# Editing a nanobody against the UPF0235 protein BJI67_14490

The starting design is a 124-residue nanobody set against BJI67_14490, a UPF0235 protein from Acidihalobacter, or possibly one domain of it. All structures and binding effects described here come from computation rather than measurement.

Target sequence: MDDATPDSSPCRRRGNDLLLAVRVQPRASRAKLGEVTNGRLRIYLSAPPTDGQANAQLIELVAKAFGTAKTRVQLLRGGQSRDKDLLIGAPTRLPSSLSDTAE

Starting nanobody: QVQLQESGGGLVQPGGSLRLSCAASGRTFSGYAMGWFRQAPGKGREFVASIIWSFGLTDYTDSVKGRFTISRDNAKNTMYLQMNNLKPEDTATYYCARGIPTKEVRLAANYDHWGQGTQVTVSS

Numbering runs sequentially along each chain, without an antibody scheme. In the nanobody's CDR2, Ile52, Phe55 and Leu57 together cover the target's Cys11, Arg13, Asn16, Leu18, Pro91, Arg93 and Leu94, while Thr58 hydrogen-bonds to target Asn16. CDR3 follows the target from Thr92 to Ser96, and its Arg98 forms a salt bridge with target Glu103. CDR1 meets the target's tail at Thr101 and Glu103.

Each trial edits the nanobody and is compared with the baseline, the best design up to that point.

## Trial 1

Ile52Phe and Leu57Ile, both in CDR2, are expected to enhance affinity. The larger phenyl ring keeps the target's Arg93 and Leu94 and extends to Thr92, while Ile57 retains leucine's partners and adds target Asp17. In CDR3, Glu104 and Val105 gain hydrogen bonds to target Thr92, although Pro101 loses its backbone bond to target Leu94. Fuller coverage of this loop plausibly helps, and both edits enter the baseline.

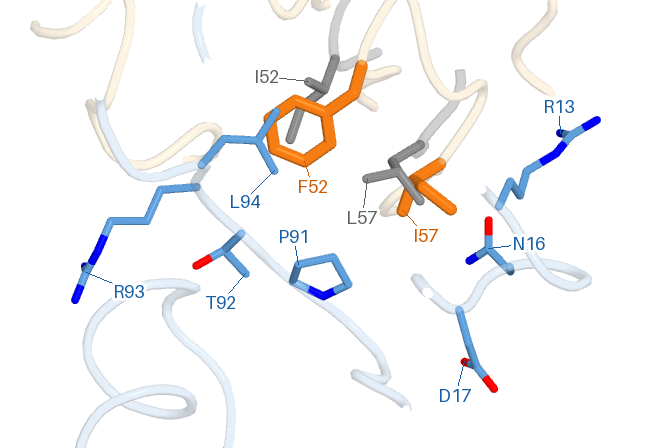
Leu57Ile and Ile52Phe near target Asn16, Asp17 and Pro91 to Leu94, with old side chains gray, new ones orange and target residues blue. The close-ups each come from a single predicted structure, whose polar contacts are dashed; the text counts only contacts that most of the models share.

## Trial 2

With Phe52Leu in CDR2 and Glu104Asn in CDR3, predicted affinity decreases. Leucine no longer reaches the target's Thr92, and neutral asparagine gives up both a hydrogen bond to that residue and a salt bridge to target Arg93. The nanobody's Pro101 regains its backbone bond, apparently without making up the difference. The baseline stands.

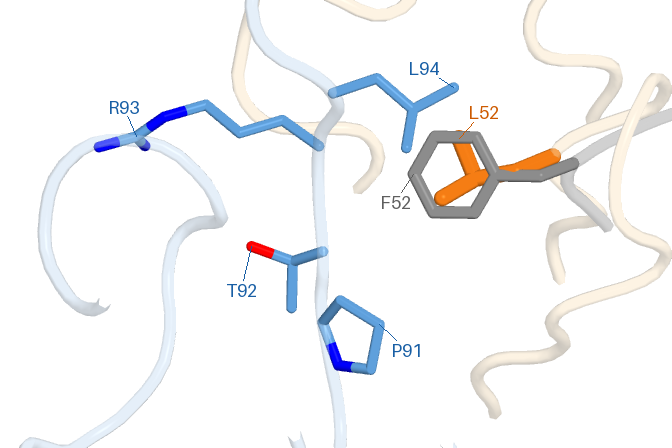
Phe52Leu beside target Pro91, Thr92, Arg93 and Leu94.

## Trial 3

Ser30Arg in CDR1 with Phe52Gln in CDR2 is predicted to be severely damaging. The variant cannot be placed reliably, so there are no new contacts to read. Ser30 only grazes the target's tail, which makes the exchange of a well-seated ring for a polar amide the likelier cause. Neither edit is kept.

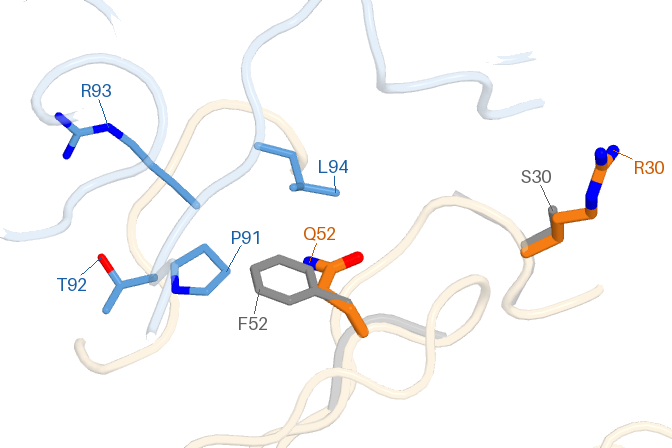
Phe52Gln and Ser30Arg, with the variant laid onto the earlier pose near target Pro91 to Leu94.

## Trial 4

The modelled interface improves with Phe55Ile in CDR2 and Thr102Gly in CDR3. Isoleucine leaves the target's Cys11, Leu18 and Leu94 to rest against Arg12 and Arg13, preserving the backbone bond to Arg13. Gly102 trades threonine's contact with target Ser96 for a light touch along the loop. These contacts do not clearly explain the gain, though glycine may let CDR3 settle more easily. Both edits carry forward.

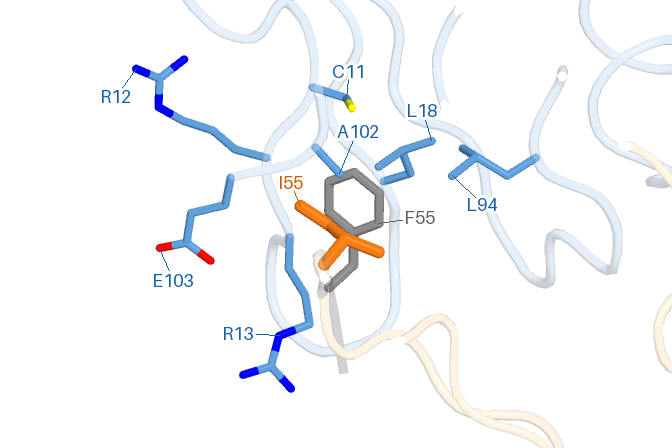
Phe55Ile near target Cys11, Arg12, Arg13, Leu18 and Leu94.

## Trial 5

Phe52Tyr and Ile55Gln in CDR2, with Arg106Ser in CDR3, are expected to reduce affinity sharply. No dependable binding arrangement emerges. Arg106 only brushes target Thr92, whereas the CDR2 edits put polar groups at positions making nonpolar contacts, where shedding water could be costly. The baseline is unchanged.

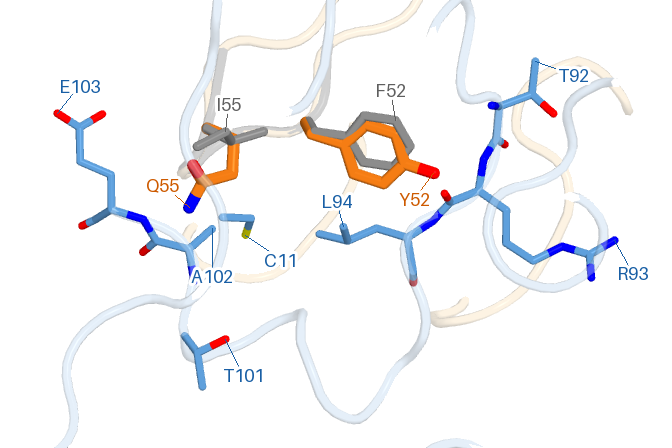
Ile55Gln and Phe52Tyr, with the variant superposed on the earlier pose near target Cys11 and Thr92 to Leu94.

## Trial 6

Ile55Leu in CDR2 and Glu104Asn in CDR3 are predicted to be advantageous. Leucine, which branches farther from the backbone, recovers the target's Cys11, Leu18 and Leu94 while keeping Arg12 and the bond to Arg13. Asn104 preserves the hydrogen bond to target Thr92, and the nanobody's Gly31 gains a backbone bond to target Asp100.

Both edits join the baseline. Since asparagine is acceptable here, the loss in trial 2 may owe more to Phe52Leu, although the surroundings have changed.

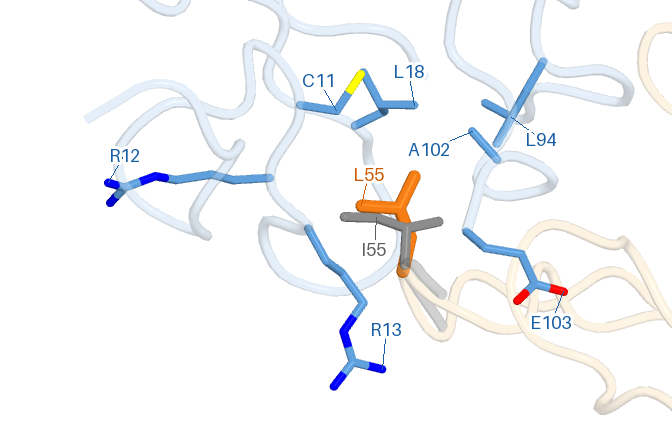
Ile55Leu among target Cys11, Arg12, Arg13, Leu18 and Leu94.

## Trial 7

After Tyr32Gln in CDR1 and Ile57Gln in CDR2, the modelled interface deteriorates markedly. Gln32 loses an already faint contact. Gln57 hydrogen-bonds to the backbone of target Asn16 and Asp17 but leaves Arg13, and the nanobody's Thr58 and Gly31 lose their backbone bonds. The new polar contacts seem to come at the expense of the existing fit, and the pair is dropped.

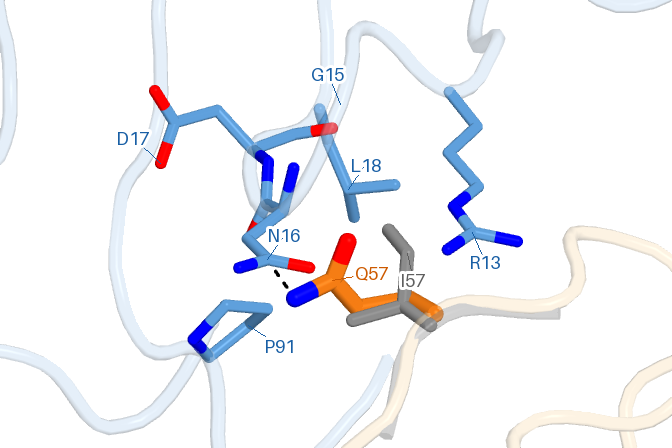
Ile57Gln beside target Arg13, Asn16, Asp17, Leu18 and Pro91.

## Trial 8

Predicted affinity decreases with Arg27Ser in CDR1 and Ser54Tyr in CDR2. Position 27 loses its slight contact with target Glu103, and the bulky tyrosine meets target Ala102 where serine met Asp100. The nanobody's Leu55 slips off target Leu18, and its Arg72 approaches target Arg13. Poorer packing and repulsion between positive charges could both contribute, so the baseline stays.

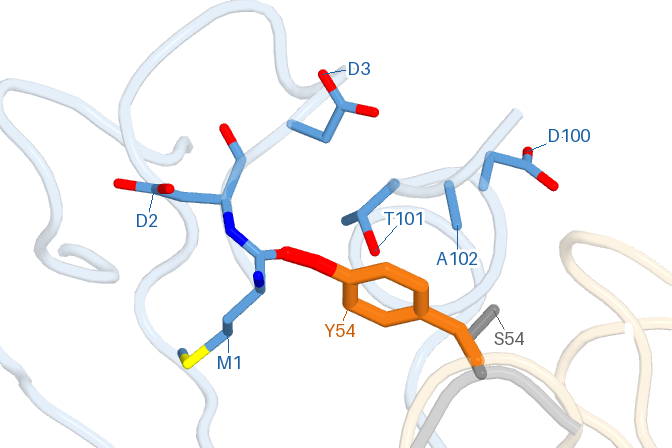
Ser54Tyr near target Met1 to Asp3 and Asp100 to Ala102.

## Trial 9

Gly31Met in CDR1 and Ile57Met in CDR2 are expected to reduce affinity. Met31 lies against the target's Ser99, Asp100 and Ala102 but lacks glycine's backbone bond. Met57 misses target Pro91, and the neighbouring Leu55 again loses target Leu18. A flexible, unbranched chain may support this patch less well than isoleucine does. Neither edit is retained.

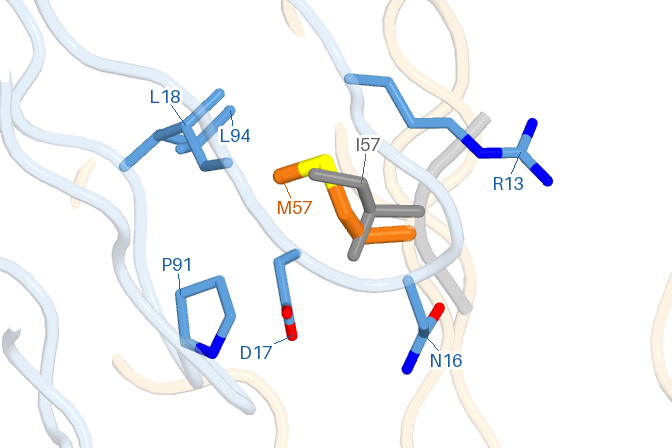
Ile57Met near target Arg13, Asn16, Leu18 and Pro91.

## Trial 10

Leu55Val in CDR2 combined with Val105Glu in CDR3 is predicted to be highly damaging. The nanobody's placement becomes uncertain. Valine may be too short to fill leucine's site, while glutamate brings charge to a position that holds target Thr92 through packing and a backbone bond. Either could be responsible, and the baseline remains.

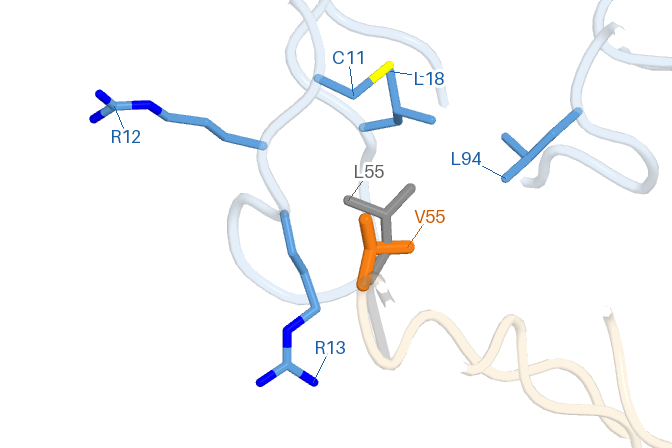
Leu55Val, with the variant laid onto the earlier pose near target Cys11, Arg13, Leu18 and Leu94.

## Trial 11

With Leu55Ser and Asp59Leu, both in CDR2, predicted affinity decreases steeply. Again no trustworthy complex results. Asp59 hardly meets target Thr92, so suspicion falls on the small, polar serine, which cannot replace leucine's nonpolar surface against target Cys11, Leu18 and Leu94. Both edits are discarded.

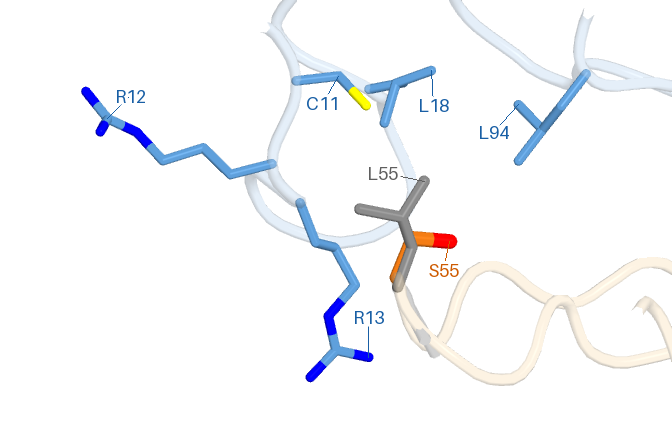
Leu55Ser beside target Cys11, Arg12, Arg13, Leu18 and Leu94.

## Trial 12

The modelled interface deteriorates severely with Phe52Leu and Ile57Leu in CDR2 and Pro101Val in CDR3. The variant has no convincing position on the target. All of these side chains remain nonpolar, suggesting that shape matters too: the CDR2 edits replace both residues gained in trial 1, and valine loosens a proline that rests against target Thr101. The baseline holds.

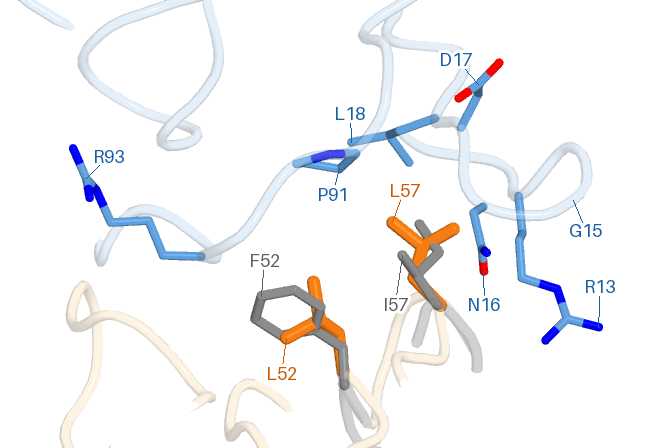
Ile57Leu and Phe52Leu near target Arg13, Asn16, Leu18, Pro91 and Arg93.

## Trial 13

Phe52Leu and Leu55His, both in CDR2, are expected to reduce affinity greatly. The complex cannot be modelled with confidence. Both baseline residues touch target Leu94, so shrinking one and making the other polar may undermine the same nonpolar cluster from either side. The pair is set aside.

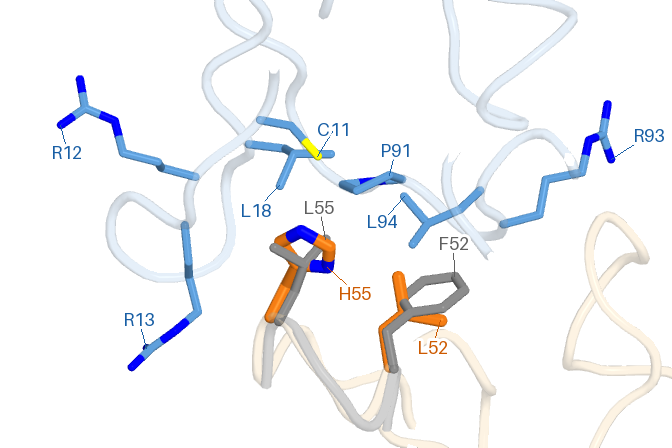
Leu55His and Phe52Leu around target Cys11, Leu18, Arg93 and Leu94.

## Trial 14

Gly31Ile and Tyr32Ser in CDR1 are predicted to be tolerated, with essentially no change. Neither new residue keeps a lasting contact, so the backbone bond to target Asp100 and the faint touch on target Thr101 disappear. This part of CDR1 seems to contribute little in the present baseline, which is retained.

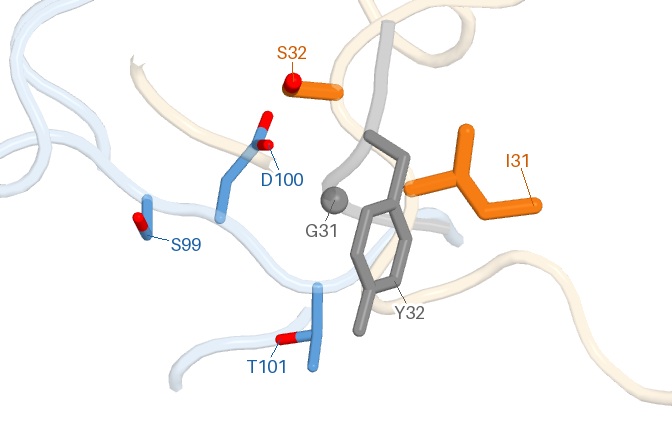
Gly31Ile and Tyr32Ser near target Ser99, Asp100 and Thr101.

## Trial 15

Predicted affinity increases with Phe29Ser in CDR1 plus Gly99Pro and Pro101Gly in CDR3. The edited residues do little directly: Ser29 skims the target's tail, Pro99 makes no persistent contact, and Gly101 gives up proline's contact with target Thr101.

The notable change is at the nanobody's Tyr32, which now lies against target Leu94 and Ser99 and hydrogen-bonds to the Leu94 backbone, while Gly31 loses its bond to target Asp100. Moving the rigid proline and removing a bulky ring may reshape the loops to admit the tyrosine. The edits enter the baseline together.

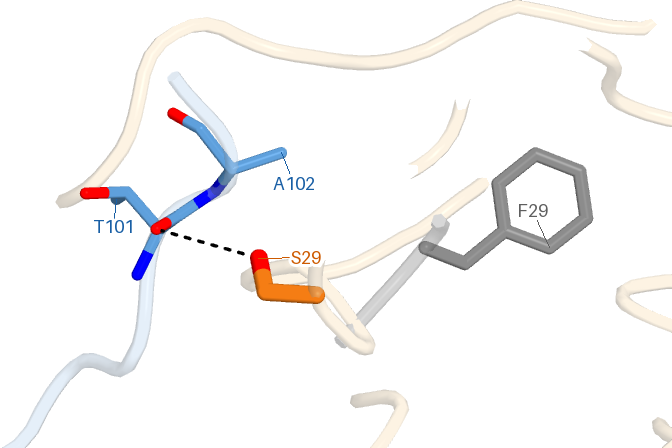
Phe29Ser near target Thr101 and Ala102, with the old binder laid onto the new pose.

## Trial 16

Gly31Asn in CDR1 and Phe52Trp in CDR2 are predicted to be damaging. Trp52 hydrogen-bonds to the backbone of target Pro91 and Asn31 reaches target Leu94, but the nanobody shifts and its Tyr32 loses its hold on target Leu94 and Ser99. The larger indole or the new asparagine may crowd the tyrosine out. Neither is adopted.

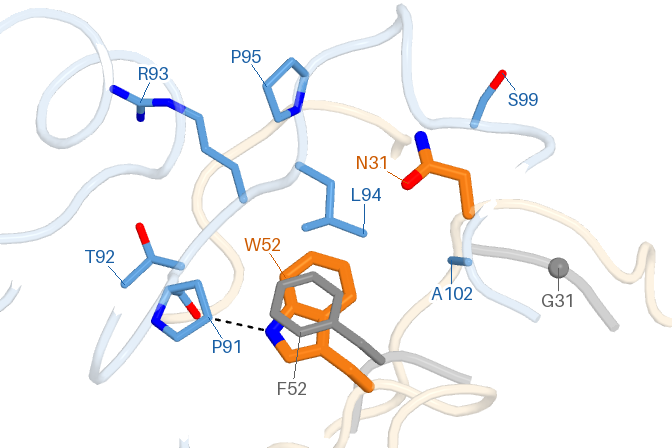
Phe52Trp and Gly31Asn near target Pro91 to Pro95 and Ser99.

## Trial 17

Ser29Arg, Gly56Ala and Gly102Gln, one in each CDR, are expected to reduce affinity substantially. No reliable placement is found. In the baseline, Gly56 and Gly102 make backbone hydrogen bonds to target Arg13 and Arg93 respectively. Side chains could hinder such close approaches, though the arginine may also contribute. The baseline is kept.

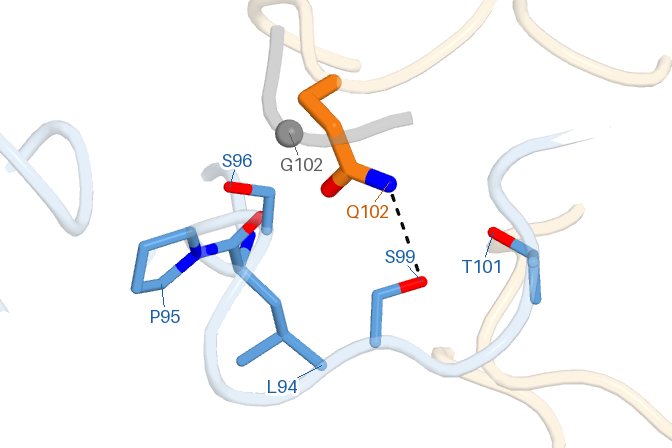
Gly102Gln near target Leu94, Pro95, Ser96 and Ser99.

## Trial 18

With Tyr32Lys in CDR1 and Gly102Glu and Arg106His in CDR3, the modelled interface deteriorates sharply. Lys32 keeps only target Ser99, losing Leu94 and Asp100. Glu102 meets target Pro95 and Ser96 but forfeits the backbone bond to Arg93. His106 scarcely reaches target Thr92, and Asn104 loses its bond there. The grip on this loop appears to loosen throughout, and the edits are rejected.

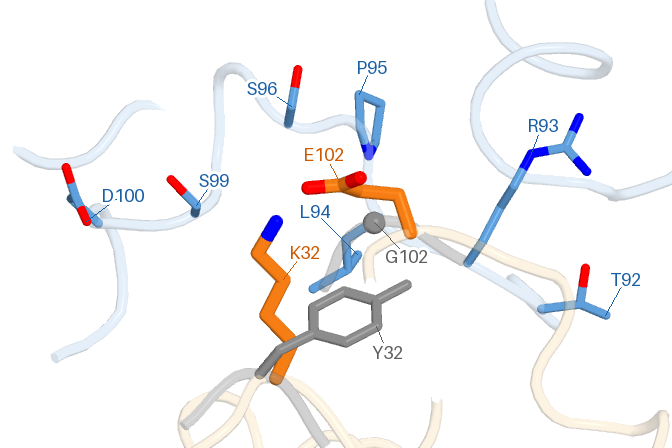
Tyr32Lys and Gly102Glu along target Thr92 to Ser96, Ser99 and Asp100.

## Trial 19

Tyr32Ile in CDR1 with Leu55Gly in CDR2 is predicted to be strongly damaging. The binding arrangement is left unresolved. Isoleucine lacks tyrosine's ring and hydroxyl for engaging target Leu94, and glycine removes the side chain covering target Cys11, Arg12 and Leu18. Both losses plausibly matter, and the baseline is unchanged.

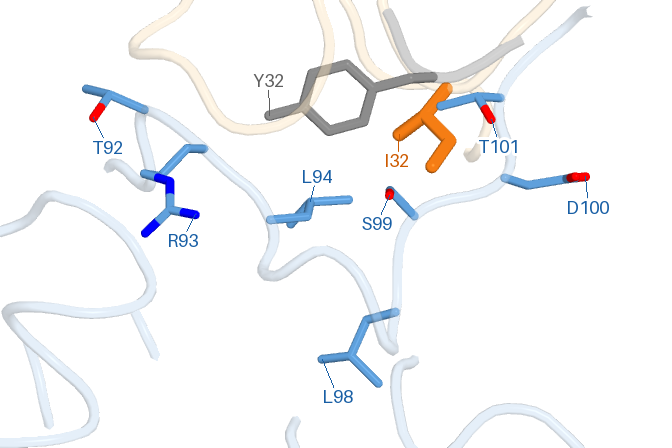
Tyr32Ile, with the variant laid onto the earlier pose near target Leu94, Ser99 and Asp100.

## What this target wants from a binder

The best design comes from trial 15 and carries Phe29Ser, Ile52Phe, Phe55Leu, Leu57Ile, Gly99Pro, Pro101Gly, Thr102Gly and Glu104Asn. Its interface is modelled with confidence, and it is predicted to be far better than the start.

Final nanobody: QVQLQESGGGLVQPGGSLRLSCAASGRTSSGYAMGWFRQAPGKGREFVASIFWSLGITDYTDSVKGRFTISRDNAKNTMYLQMNNLKPEDTATYYCARPIGGKNVRLAANYDHWGQGTQVTVSS

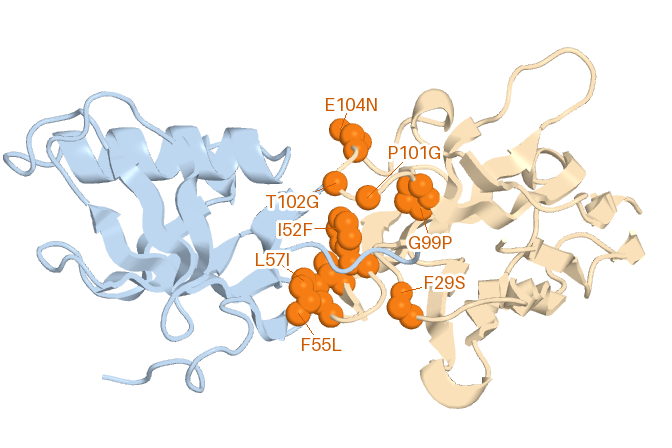
The final complex, with the target pale blue, the binder pale orange and side chains that differ from the start as orange spheres.

Because every trial combines edits, preferences at single positions remain inferences. The predictions favor a closely fitted, nonpolar CDR2: phenylalanine at 52 along the target's Pro91 to Leu94, leucine at 55 against the strand residues Cys11, Arg12 and Leu18, and isoleucine at 57 spanning target Arg13, Asn16, Leu18 and Pro91. Backbone bonds from Leu55, Gly56 and Thr58 fasten this nanobody loop to target Arg13 and Asn16.

In CDR3, they favor glycine at 102 for a backbone bond to target Arg93, with a hydrogen-bonding Asn104, a small nonpolar Val105 and a long Arg106 gathered around target Thr92. In CDR1, they favor tyrosine at 32 against target Leu94 and Ser99, a contact that appears once the nanobody has Ser29, Pro99 and Gly101.

The predictions argue against polar or undersized residues at nanobody positions 52, 55 and 57, against a ring larger than phenylalanine's at 52, and against adding side chains at 56 and 102. An extra hydrogen bond is not expected to pay when it comes with the loss of established contacts.